Designing a minibinder against a dehydratase small-subunit-like domain

The target is a phosphomevalonate dehydratase small subunit-like domain-containing protein, and the sequence shown may be only one domain of it. The binder is a minibinder of 84 residues, built mostly from helices. Structures and outcomes alike are computed from modelled interfaces; nothing here has been measured at the bench. Each trial makes one or more changes to the best design so far, called the template, and a change is carried forward only if the variant is predicted to bind better.

Target sequence: MKMKGRIVNGGNASGQAVVLDVPFSFIGDFDPNSGKITIPNHSMFGQSIAGRILVCPTGKGGTIAPFIAYEAMKKGNAPAAILCREADPILCESALAIDIPMLDSFDEDLYGMIENGQSVSIENDDVSVNE
Starting design: DLYEEILISLSFLFIEYKGEESQEFVFDIMIKAVKPSGDEDILKSVLKNLVKNLSDEEVDSAKDFLKEKSDEFYDKLLEVAEER

Modelled complex:
Amino acid sequence: MKMKGRIVNGGNASGQAVVLDVPFSFIGDFDPNSGKITIPNHSMFGQSIAGRILVCPTGKGGTIAPFIAYEAMKKGNAPAAILCREADPILCESALAIDIPMLDSFDEDLYGMIENGQSVSIENDDVSVNE
Amino acid sequence: DLYEEILISLSFLFIEYKGEESQEFVFDIMIKAVKPSGDEDILKSVLKNLVKNLSDEEVDSAKDFLKEKSDEFYDKLLEVAEER
């Protein structure tokens, strides 16, 4: 299955999807020392996004989030890419800071196409879902 | 414009977190953000607001940093710094 998104930050990546149904920020929702989701009472709590494809509806506040994302990258705990329904400036800054692909505004329903754990490949504005 | 929002956000972060490493980090993100936009007027407006909030010493440090990183940003920073 394939879809196209708007390039926020270009590039190629592949990995398993970690799918969130709430907005994401590297500050407060994520531990840079472990690479794990820390959203309380969420089904993905404790799930590592290190080297994986993070899927979320949008980002949220936390102006220092880019510093946290950079710390995670230096520790090998950053995601490989970010796919979202609609980009938030702070999440974009984080993706730029760690130089990972980020796309939004897809031509298909992102959540209808990708389920948690599926293999996802990103080539510029093209996203492929395997399985 | 998403990239204009990003650049404005980064300029506040640059001004608020005074430290050579923090400011260089933020400037590196600003450089990456400008490439997709390509809008020279947005860049000039952001840099103008940035230098208005910096001391002469801070502007000189930014010039030294940018001289090695981006000719476009360096030239634009020189222009807006002279106008303040």
């Amino acid at each position: 299955m394939k879809m196209k998104g708007r390039i926020v930050n270009g590039g190629n990546a592949s990995g398993q999807a970690v799918v969130l149904d709430v907005p994401f920020s590297f500050i407060g929702d994520f531990d840079p020392n472990s690479g794990k989701i820390t959203i309380p009472n969420h089904s993905m709590f404790g799930q590592s996004i290190a080297g994986r494809i993070l899927v979320c509806p949008t980002g949220k506040g936390g102006t220092i989030a880019p510093f946290i994302a950079y710390e995670a990258m230096k520790k090998g705990n950053a995601p490989a890419a970010i796919l979202c329904r609609e980009a938030d400036p702070i999440l974009c800054e984080s993706a730029l800071a760690i130089d990972i692909p980020m796309l939004d505004s897809f031509d298909e329903d992102l959540y209808g196409m990708i389920e948690n754990g599926q293999s996802v490949s990103i080539e510029n504005d093209d996203v492929s879902v395997n399985e | 414009d998403l990239y204009e929002e990003i650049l404005i956000s980064l300029s506040f972060l640059f001004i608020e977190y005074k430290g050579e490493e923090s400011q260089e980090f933020v400037f590196d993100i600003m450089i990456k953000a400008v490439k997709p936009s390509g809008d020279e007027d947005i860049l000039k407006s952001v840099l103008k607001n940035l230098v208005k909030n910096l001391s002469d010493e801070e502007v000189d440090s930014a010039k030294d940093f940018l001289k090695e990183k981006s000719d476009e940003f360096y030239d634009k920073l020189l222009e807006v710094a002279e106008e303040r």

The starting design lays its first two helices across the target. On helix 1, L2 and I6 rest against the target's P89 and C92, E5 touches P89, L10 lies along E93 and L13 meets F67. Two polar contacts join them: Y3 hydrogen-bonds to the backbone of V8, and S9 to E93. In the loop that follows, Y17 leans on I64. On helix 2, S22 and F25 cover F67, with F25 also reaching P66, Y70 and A97. Further along, I29 sits on L96 and A97, while K32 lies against L96 and hydrogen-bonds to its backbone.

Trial 1 makes three changes: E5L on helix 1, Y17Q in the loop and I29P on helix 2. If this variant is tested, it should come out far behind the template, which is kept. E5 had touched the target's P89, Y17 had leaned on I64, and I29 had covered L96 and A97; for the variant, the model finds no placement it trusts. The likeliest reason is I29P, since proline disrupts the middle of a helix, but the three changes are not separated.

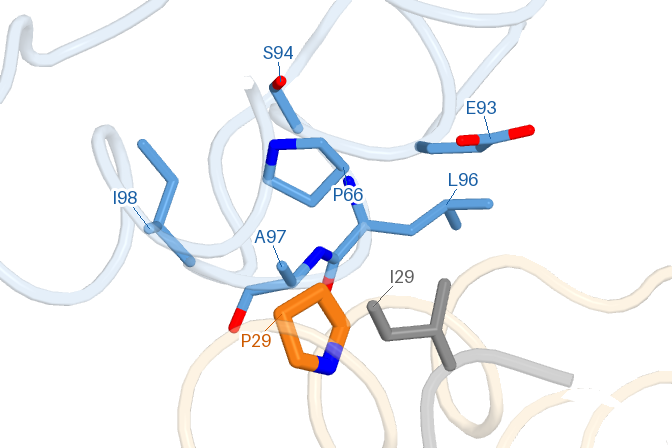
I29P, with the variant laid onto the earlier design's pose: old side chain gray, new one orange, and target residues, including E93, L96 and A97, blue. Each close-up shows one of several predicted models, with close polar atoms joined by dashes; the text counts only contacts that most of the models share.

Trial 2 makes four changes: L2F on helix 1, and I29T, K32Q and A33G on helix 2. With all four in place, predicted binding falls sharply, and the template stands. L2 had rested on the target's P89 and C92, I29 on L96 and A97, and K32 had paired a hydrogen bond to the backbone of L96 with contact along its side chain; A33 only grazed L96. None of these contacts can be read with confidence in the variant. Threonine and glycine are smaller than the residues they replace, so a thinner cover over L96 may contribute, though no single change can be blamed.

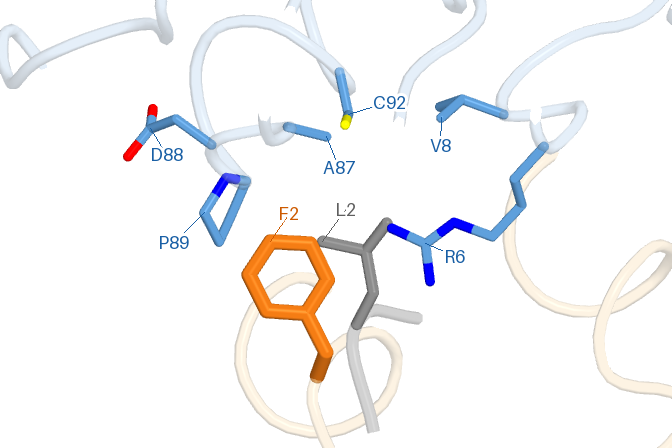
L2F, with the variant laid onto the earlier design's pose, near the target's V8, D88, P89 and C92.

Trial 3 makes four changes: Y3W and I6T on helix 1, G38Q in a loop and K63M on helix 4. Of the two, the template and this variant, the better predicted binder of the target is the variant, by a plain margin, so all four changes are carried forward. Y3 gives up its hydrogen bond to the backbone of V8, and W3 instead lies against V8 and C92. T6 now only brushes P89, C92 and E93, where I6 had sat firmly on the first two. L2 gains contact with D88, and positions 38 and 63 touch nothing on the target before or after. Tryptophan's larger aromatic surface probably helps to make up for the lost hydrogen bond, but the gain belongs to the set.

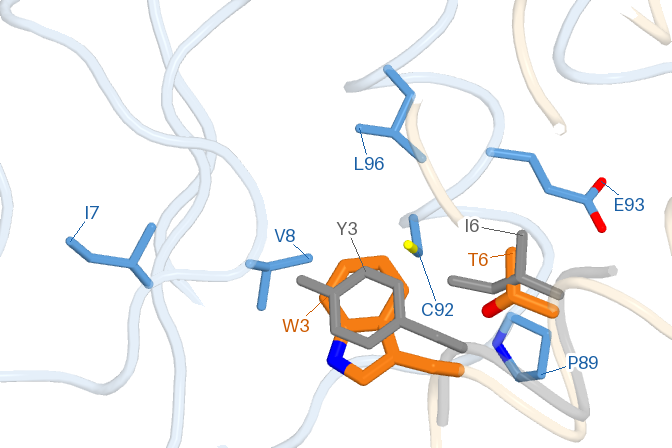
Y3W and I6T beside the target's V8, P89, C92 and E93.

Trial 4 makes three changes, all on helix 1: L2S, L10A and L13G. Regarding the target, this variant is a far worse predicted binder than the template, which is kept. In the template, L2 nestles among V8, A87, D88, P89 and C92, L10 lies along E93, and L13 touches T63 and F67. The variant has no pose the model can vouch for. Three leucines shrink at once, and the loss of greasy surface is a reasonable explanation, though it does not show which leucine matters most.

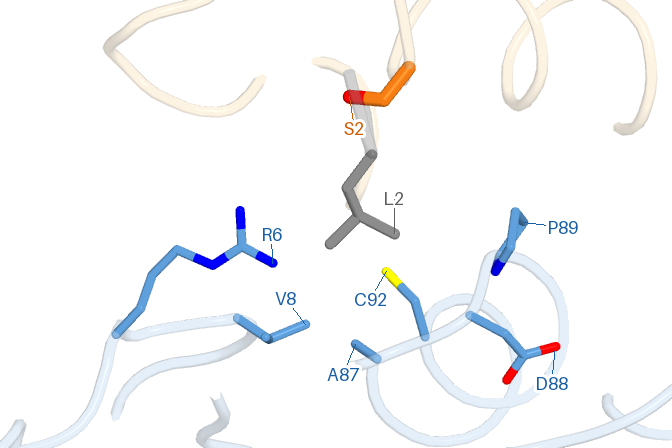
L2S, with the variant laid onto the earlier design's pose, near the target's V8, A87, D88, P89 and C92.

Trial 5 makes two changes: L13S on helix 1 and Y17H in the loop. If the pair is tested, it should come out ahead of the template, and both changes are carried forward. S13 keeps its touch on T63 but leaves F67, whereas H17 hydrogen-bonds to T63 and lies against both I64 and F67. Nearby, E16 also gains a hydrogen bond to T63 and V26 reaches F67; in exchange, L2 and E5 lose their firm contact with P89. Histidine is both aromatic and polar, which probably suits a spot between F67 and T63. The two changes arrive together, so the credit is shared.

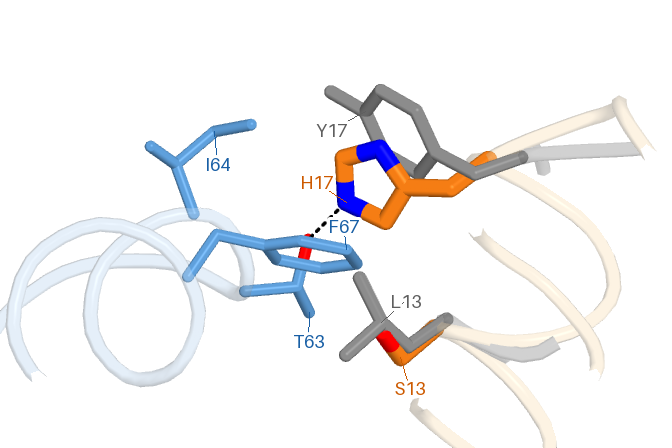
Y17H and L13S around the target's T63, I64 and F67.

Trial 6 makes three changes: H17Y, which restores the original loop residue, A33L on helix 2 and E79K on helix 5. With these in place, predicted binding falls, and the template stays. Y17 still hydrogen-bonds to T63 and still lies against I64 and F67, and L33 now rests on L96, which A33 had only grazed. L2 and T6 also settle onto P89, while S13 loses T63. Position 79 is clear of the target. On contacts alone this looks no poorer than the template, so they do not explain the drop.

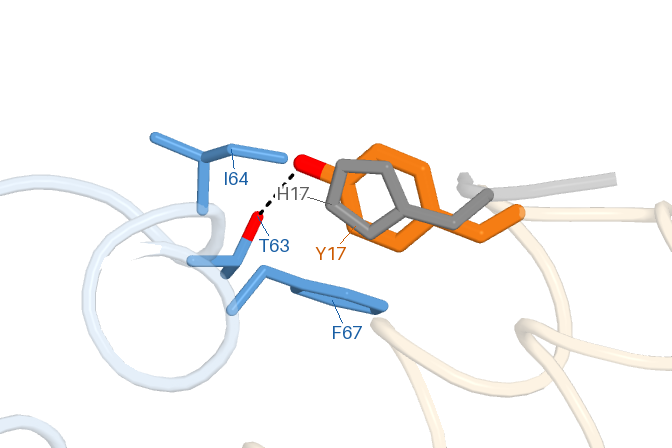
H17Y beside the target's T63, I64 and F67.

Trial 7 makes two changes on helix 1: W3F and L10Q. Of the two, the template and this variant, the better predicted binder is the template, by a large margin. W3 had lain against V8 and C92, and L10 against E93; with both altered, the model offers no reliable pose. Phenylalanine is aromatic but smaller than tryptophan, and glutamine swaps a greasy side chain for a polar one, so lost hydrophobic surface is a fair inference for the pair.

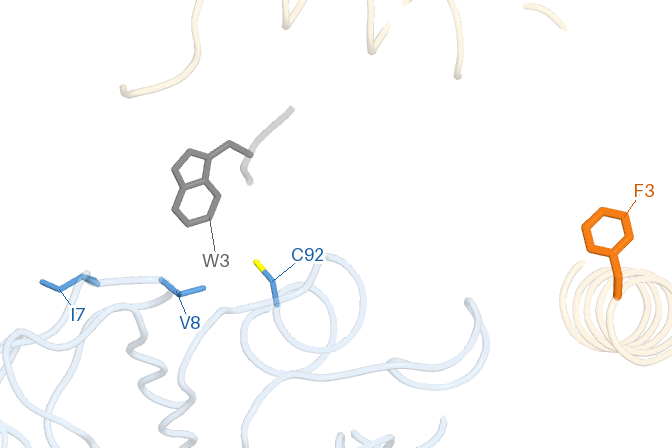
W3F, with the variant laid onto the earlier design's pose, near the target's I7, V8 and C92.

Trial 8 makes three changes on helix 1: E5K, L10E and E16R. Regarding the target, this variant is a far worse predicted binder than the template, which is retained. E5 only skims P89, L10 lies along E93, and E16 hydrogen-bonds to T63; the variant's own contacts cannot be read with any confidence. Like A10 and Q10 before it, E10 gives up leucine's greasy bulk, and it also brings a negative charge close to the negative E93. That probably hurts, but the other two changes may hurt as well.

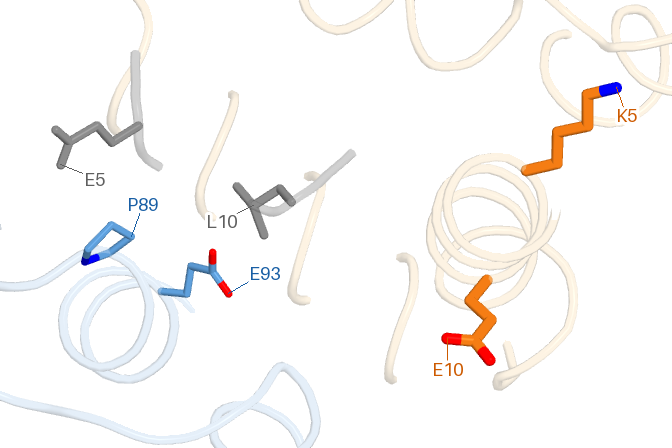
L10E and E5K, with the variant laid onto the earlier design's pose, near the target's P89 and E93.

Trial 9 makes three changes on helix 2: S22D, A33L and P36A. If this variant is tested, it should come out ahead of the template, and all three changes are carried forward. D22 stays against F67, as S22 did. L33 rests fully on L96, and A36 just reaches V8 and L96. T6 now sits on P89 and C92, and W3 shifts from V8 to R6. The hydrogen bonds from E16 and H17 to T63 disappear. The larger greasy side chain at 33 probably helps to cover L96, but A33L also appeared in the weaker variant of trial 6, so it is no guarantee by itself.

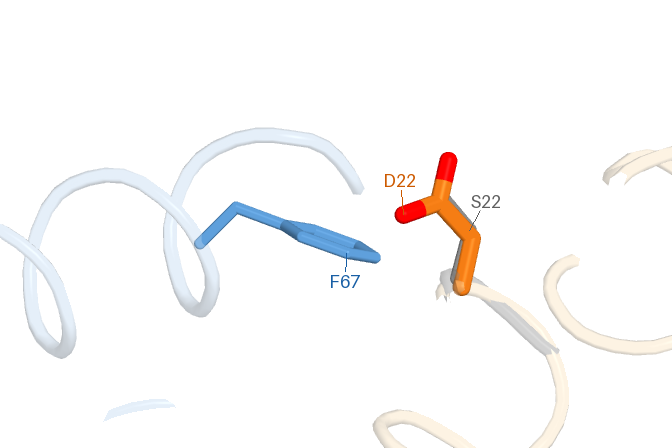
S22D beside the target's F67.

Trial 10 makes two changes on helix 3: L43I and N49Y. With both in place, predicted binding falls, and the template is unchanged. Neither position touches the target before or after. The only shift at the interface is that I29 loses its contact with E93, which is too little to explain the result.

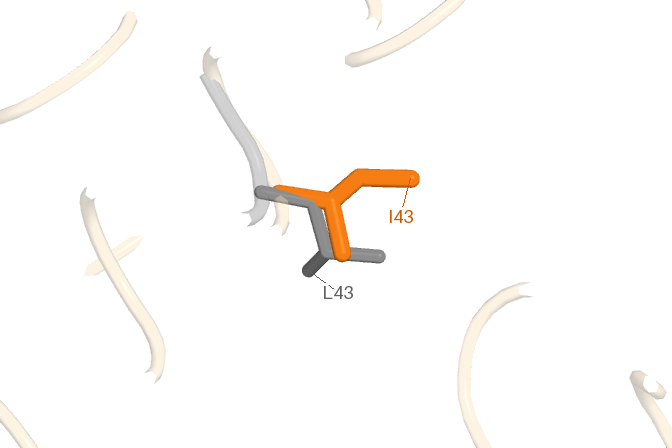
L43I on helix 3, with no target residue close enough to be drawn.

Trial 11 makes two changes on helix 2: F25N and K32Y. Of the two, the template and this variant, the better predicted binder is the template, again by a large margin. F25 had covered P66, F67 and Y70, and K32 had held the backbone of L96 with a hydrogen bond while lying against that residue. No trustworthy pose remains. Asparagine is small and polar where phenylalanine met a largely aromatic patch, which probably costs a good deal; K32Y may add to the loss.

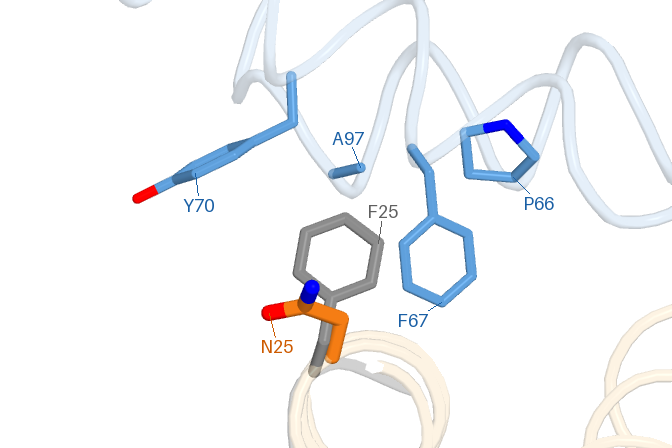
F25N, with the variant laid onto the earlier design's pose, near the target's P66, F67, Y70 and A97.

Trial 12 makes three changes: G19E in a loop, E24K on helix 2 and N49Y on helix 3. Regarding the target, this variant is a far worse predicted binder than the template, which stays. None of the three positions touches the target, and the only difference at the interface is W3 moving from R6 back to V8. The contacts leave the size of the fall unexplained. N49Y was also part of the weaker pair in trial 10, but neither trial isolates it.

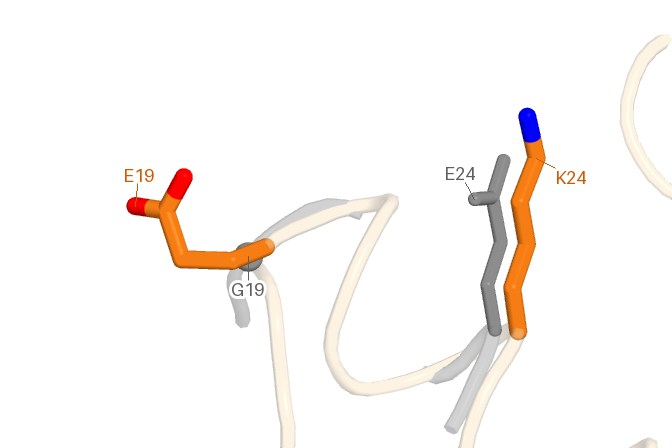
G19E and E24K, with no target residue close enough to be drawn.

Trial 13 makes four changes: I15L on helix 1, I42A on helix 3, D60E on helix 4 and R84L at the tail. If this variant is tested, it should come out far behind the template, which is kept. All four positions are away from the target, and E16 even regains its hydrogen bond to T63. The damage therefore does not show in the contacts; it may lie in the binder's own fold, but that is only a guess.

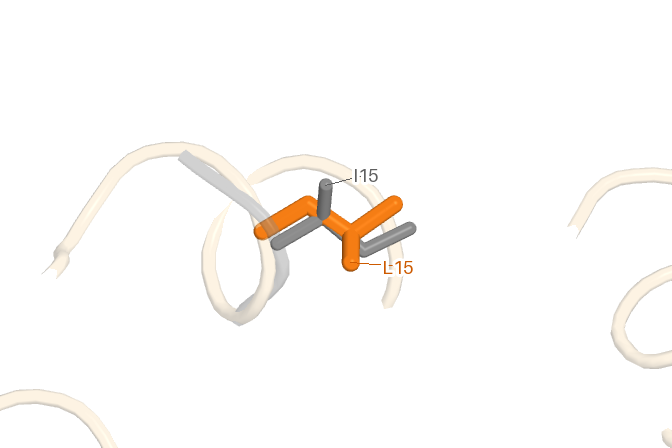
I15L on helix 1, with no target residue close enough to be drawn.

Trial 14 makes two changes on helix 3: I42A, seen in the previous trial, and S45K. With the pair in place, predicted binding falls sharply, and the template stands. Neither residue meets the target. F25 picks up A97 while T6 lets go of E93, a small exchange that does not account for so large a drop. Alanine is much smaller than isoleucine, so weaker support within the binder is possible, though S45K is not ruled out.

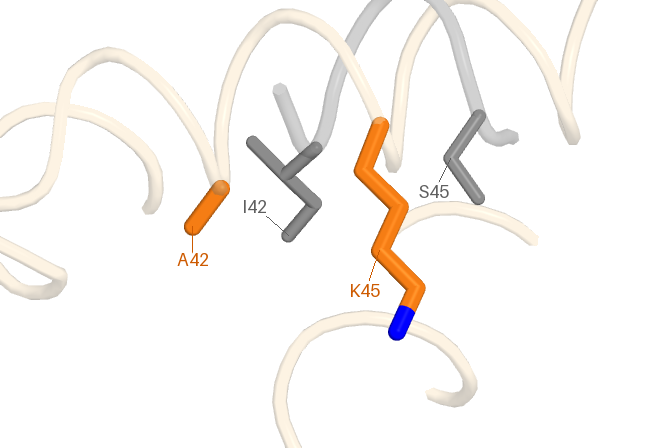
I42A and S45K, with no target residue close enough to be drawn.

Trial 15 makes two changes: M30H on helix 2 and F73V on helix 5. Of the two, the template and this variant, the better predicted binder is the template, by a large margin. Neither position contacts the target. W3 returns from R6 to V8, T6 loses C92, and E16 and H17 both recover their hydrogen bonds to T63. Those recovered bonds do not rescue the variant, and the contacts give no clear reason for its fall.

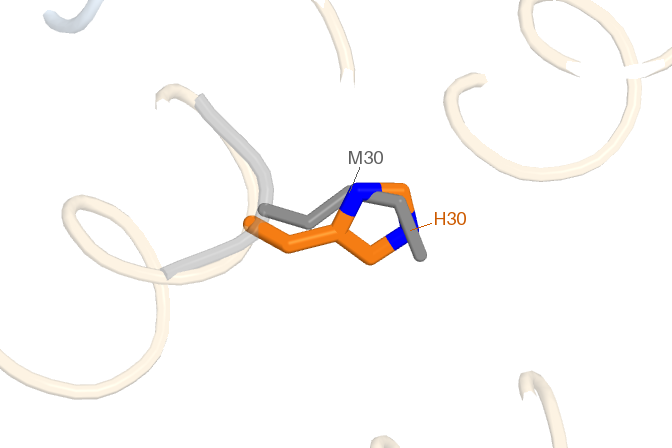
M30H on helix 2, with no target residue close enough to be drawn.

Trial 16 makes four changes: W3F and S13A on helix 1, H17F in the loop and R84L at the tail. Regarding the target, this variant is a far worse predicted binder than the template, which is retained. F3 lies against V8 where W3 had met R6, A13 only grazes T63, and F17 keeps F67 and adds T63. R84 is remote from the target in both forms. Serine and histidine are polar and their replacements are not, so the surroundings of T63 probably become less suitable; W3F may cost something too.

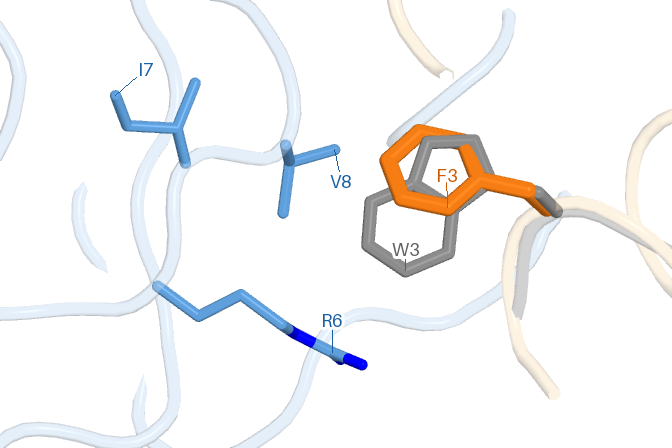
W3F beside the target's R6, I7 and V8.

Trial 17 makes four changes: L2Q and W3Q on helix 1, and D22Y and L33I on helix 2. If this variant is tested, it should come out far behind the template. L2 had nestled among V8, A87, D88 and P89, W3 had met R6, D22 had touched F67, and L33 had covered L96. The model no longer settles on a dependable pose. Two neighboring greasy side chains become polar glutamines, probably a heavy loss at this end of helix 1, though the helix 2 changes cannot be cleared.

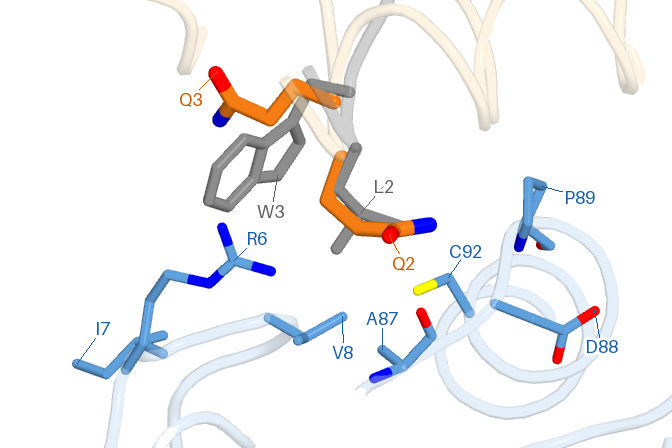
L2Q and W3Q near the target's R6, V8, D88, P89 and C92.

The best design overall is the variant from trial 9, which is predicted to be a far better binder than the starting design. It carries Y3W, I6T, L13S, Y17H, S22D, A33L, P36A, G38Q and K63M.

Final design: DLWEETLISLSFSFIEHKGEEDQEFVFDIMIKLVKASQDEDILKSVLKNLVKNLSDEEVDSAMDFLKEKSDEFYDKLLEVAEER

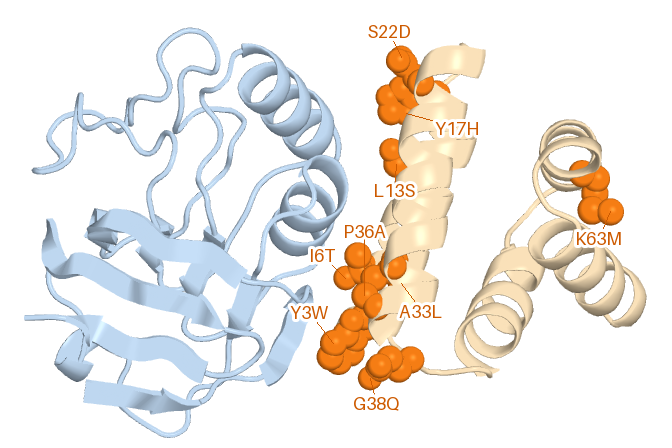
The whole final complex, target in pale blue and binder in pale orange, with the side chains that differ from the start as orange spheres.

What this target wants, as far as the predictions go, is a mostly greasy face on helices 1 and 2 with a few well-placed polar groups. At the start of helix 1, they favor leucine at position 2, among V8, A87, D88 and P89; phenylalanine, serine and glutamine there all appear in much weaker variants. They favor tryptophan at 3 over phenylalanine or glutamine, and leucine at 10, beside E93, over alanine, glutamine or glutamate. Threonine at 6 and serine at 13 belong to improved sets, and glycine or alanine at 13 to weaker ones. S9, which hydrogen-bonds to E93, is never varied.

Near T63 and F67, the predictions favor histidine at 17 over glutamine, tyrosine or phenylalanine, while aspartate at 22 comes with a gain and tyrosine with a loss. Along helix 2, they favor phenylalanine at 25 against P66, F67 and Y70, isoleucine at 29 against E93, L96 and A97, and lysine at 32 for its hydrogen bond to the backbone of L96. Leucine at 33 covers L96 well, though its record is mixed.

The predictions advise against proline in the middle of helix 2, against polar or shrunken side chains where the greasy ones meet the target, and against casual changes far from the interface, several of which accompany large losses. Almost every change was tried in company, so these preferences are best treated as leads to test one at a time.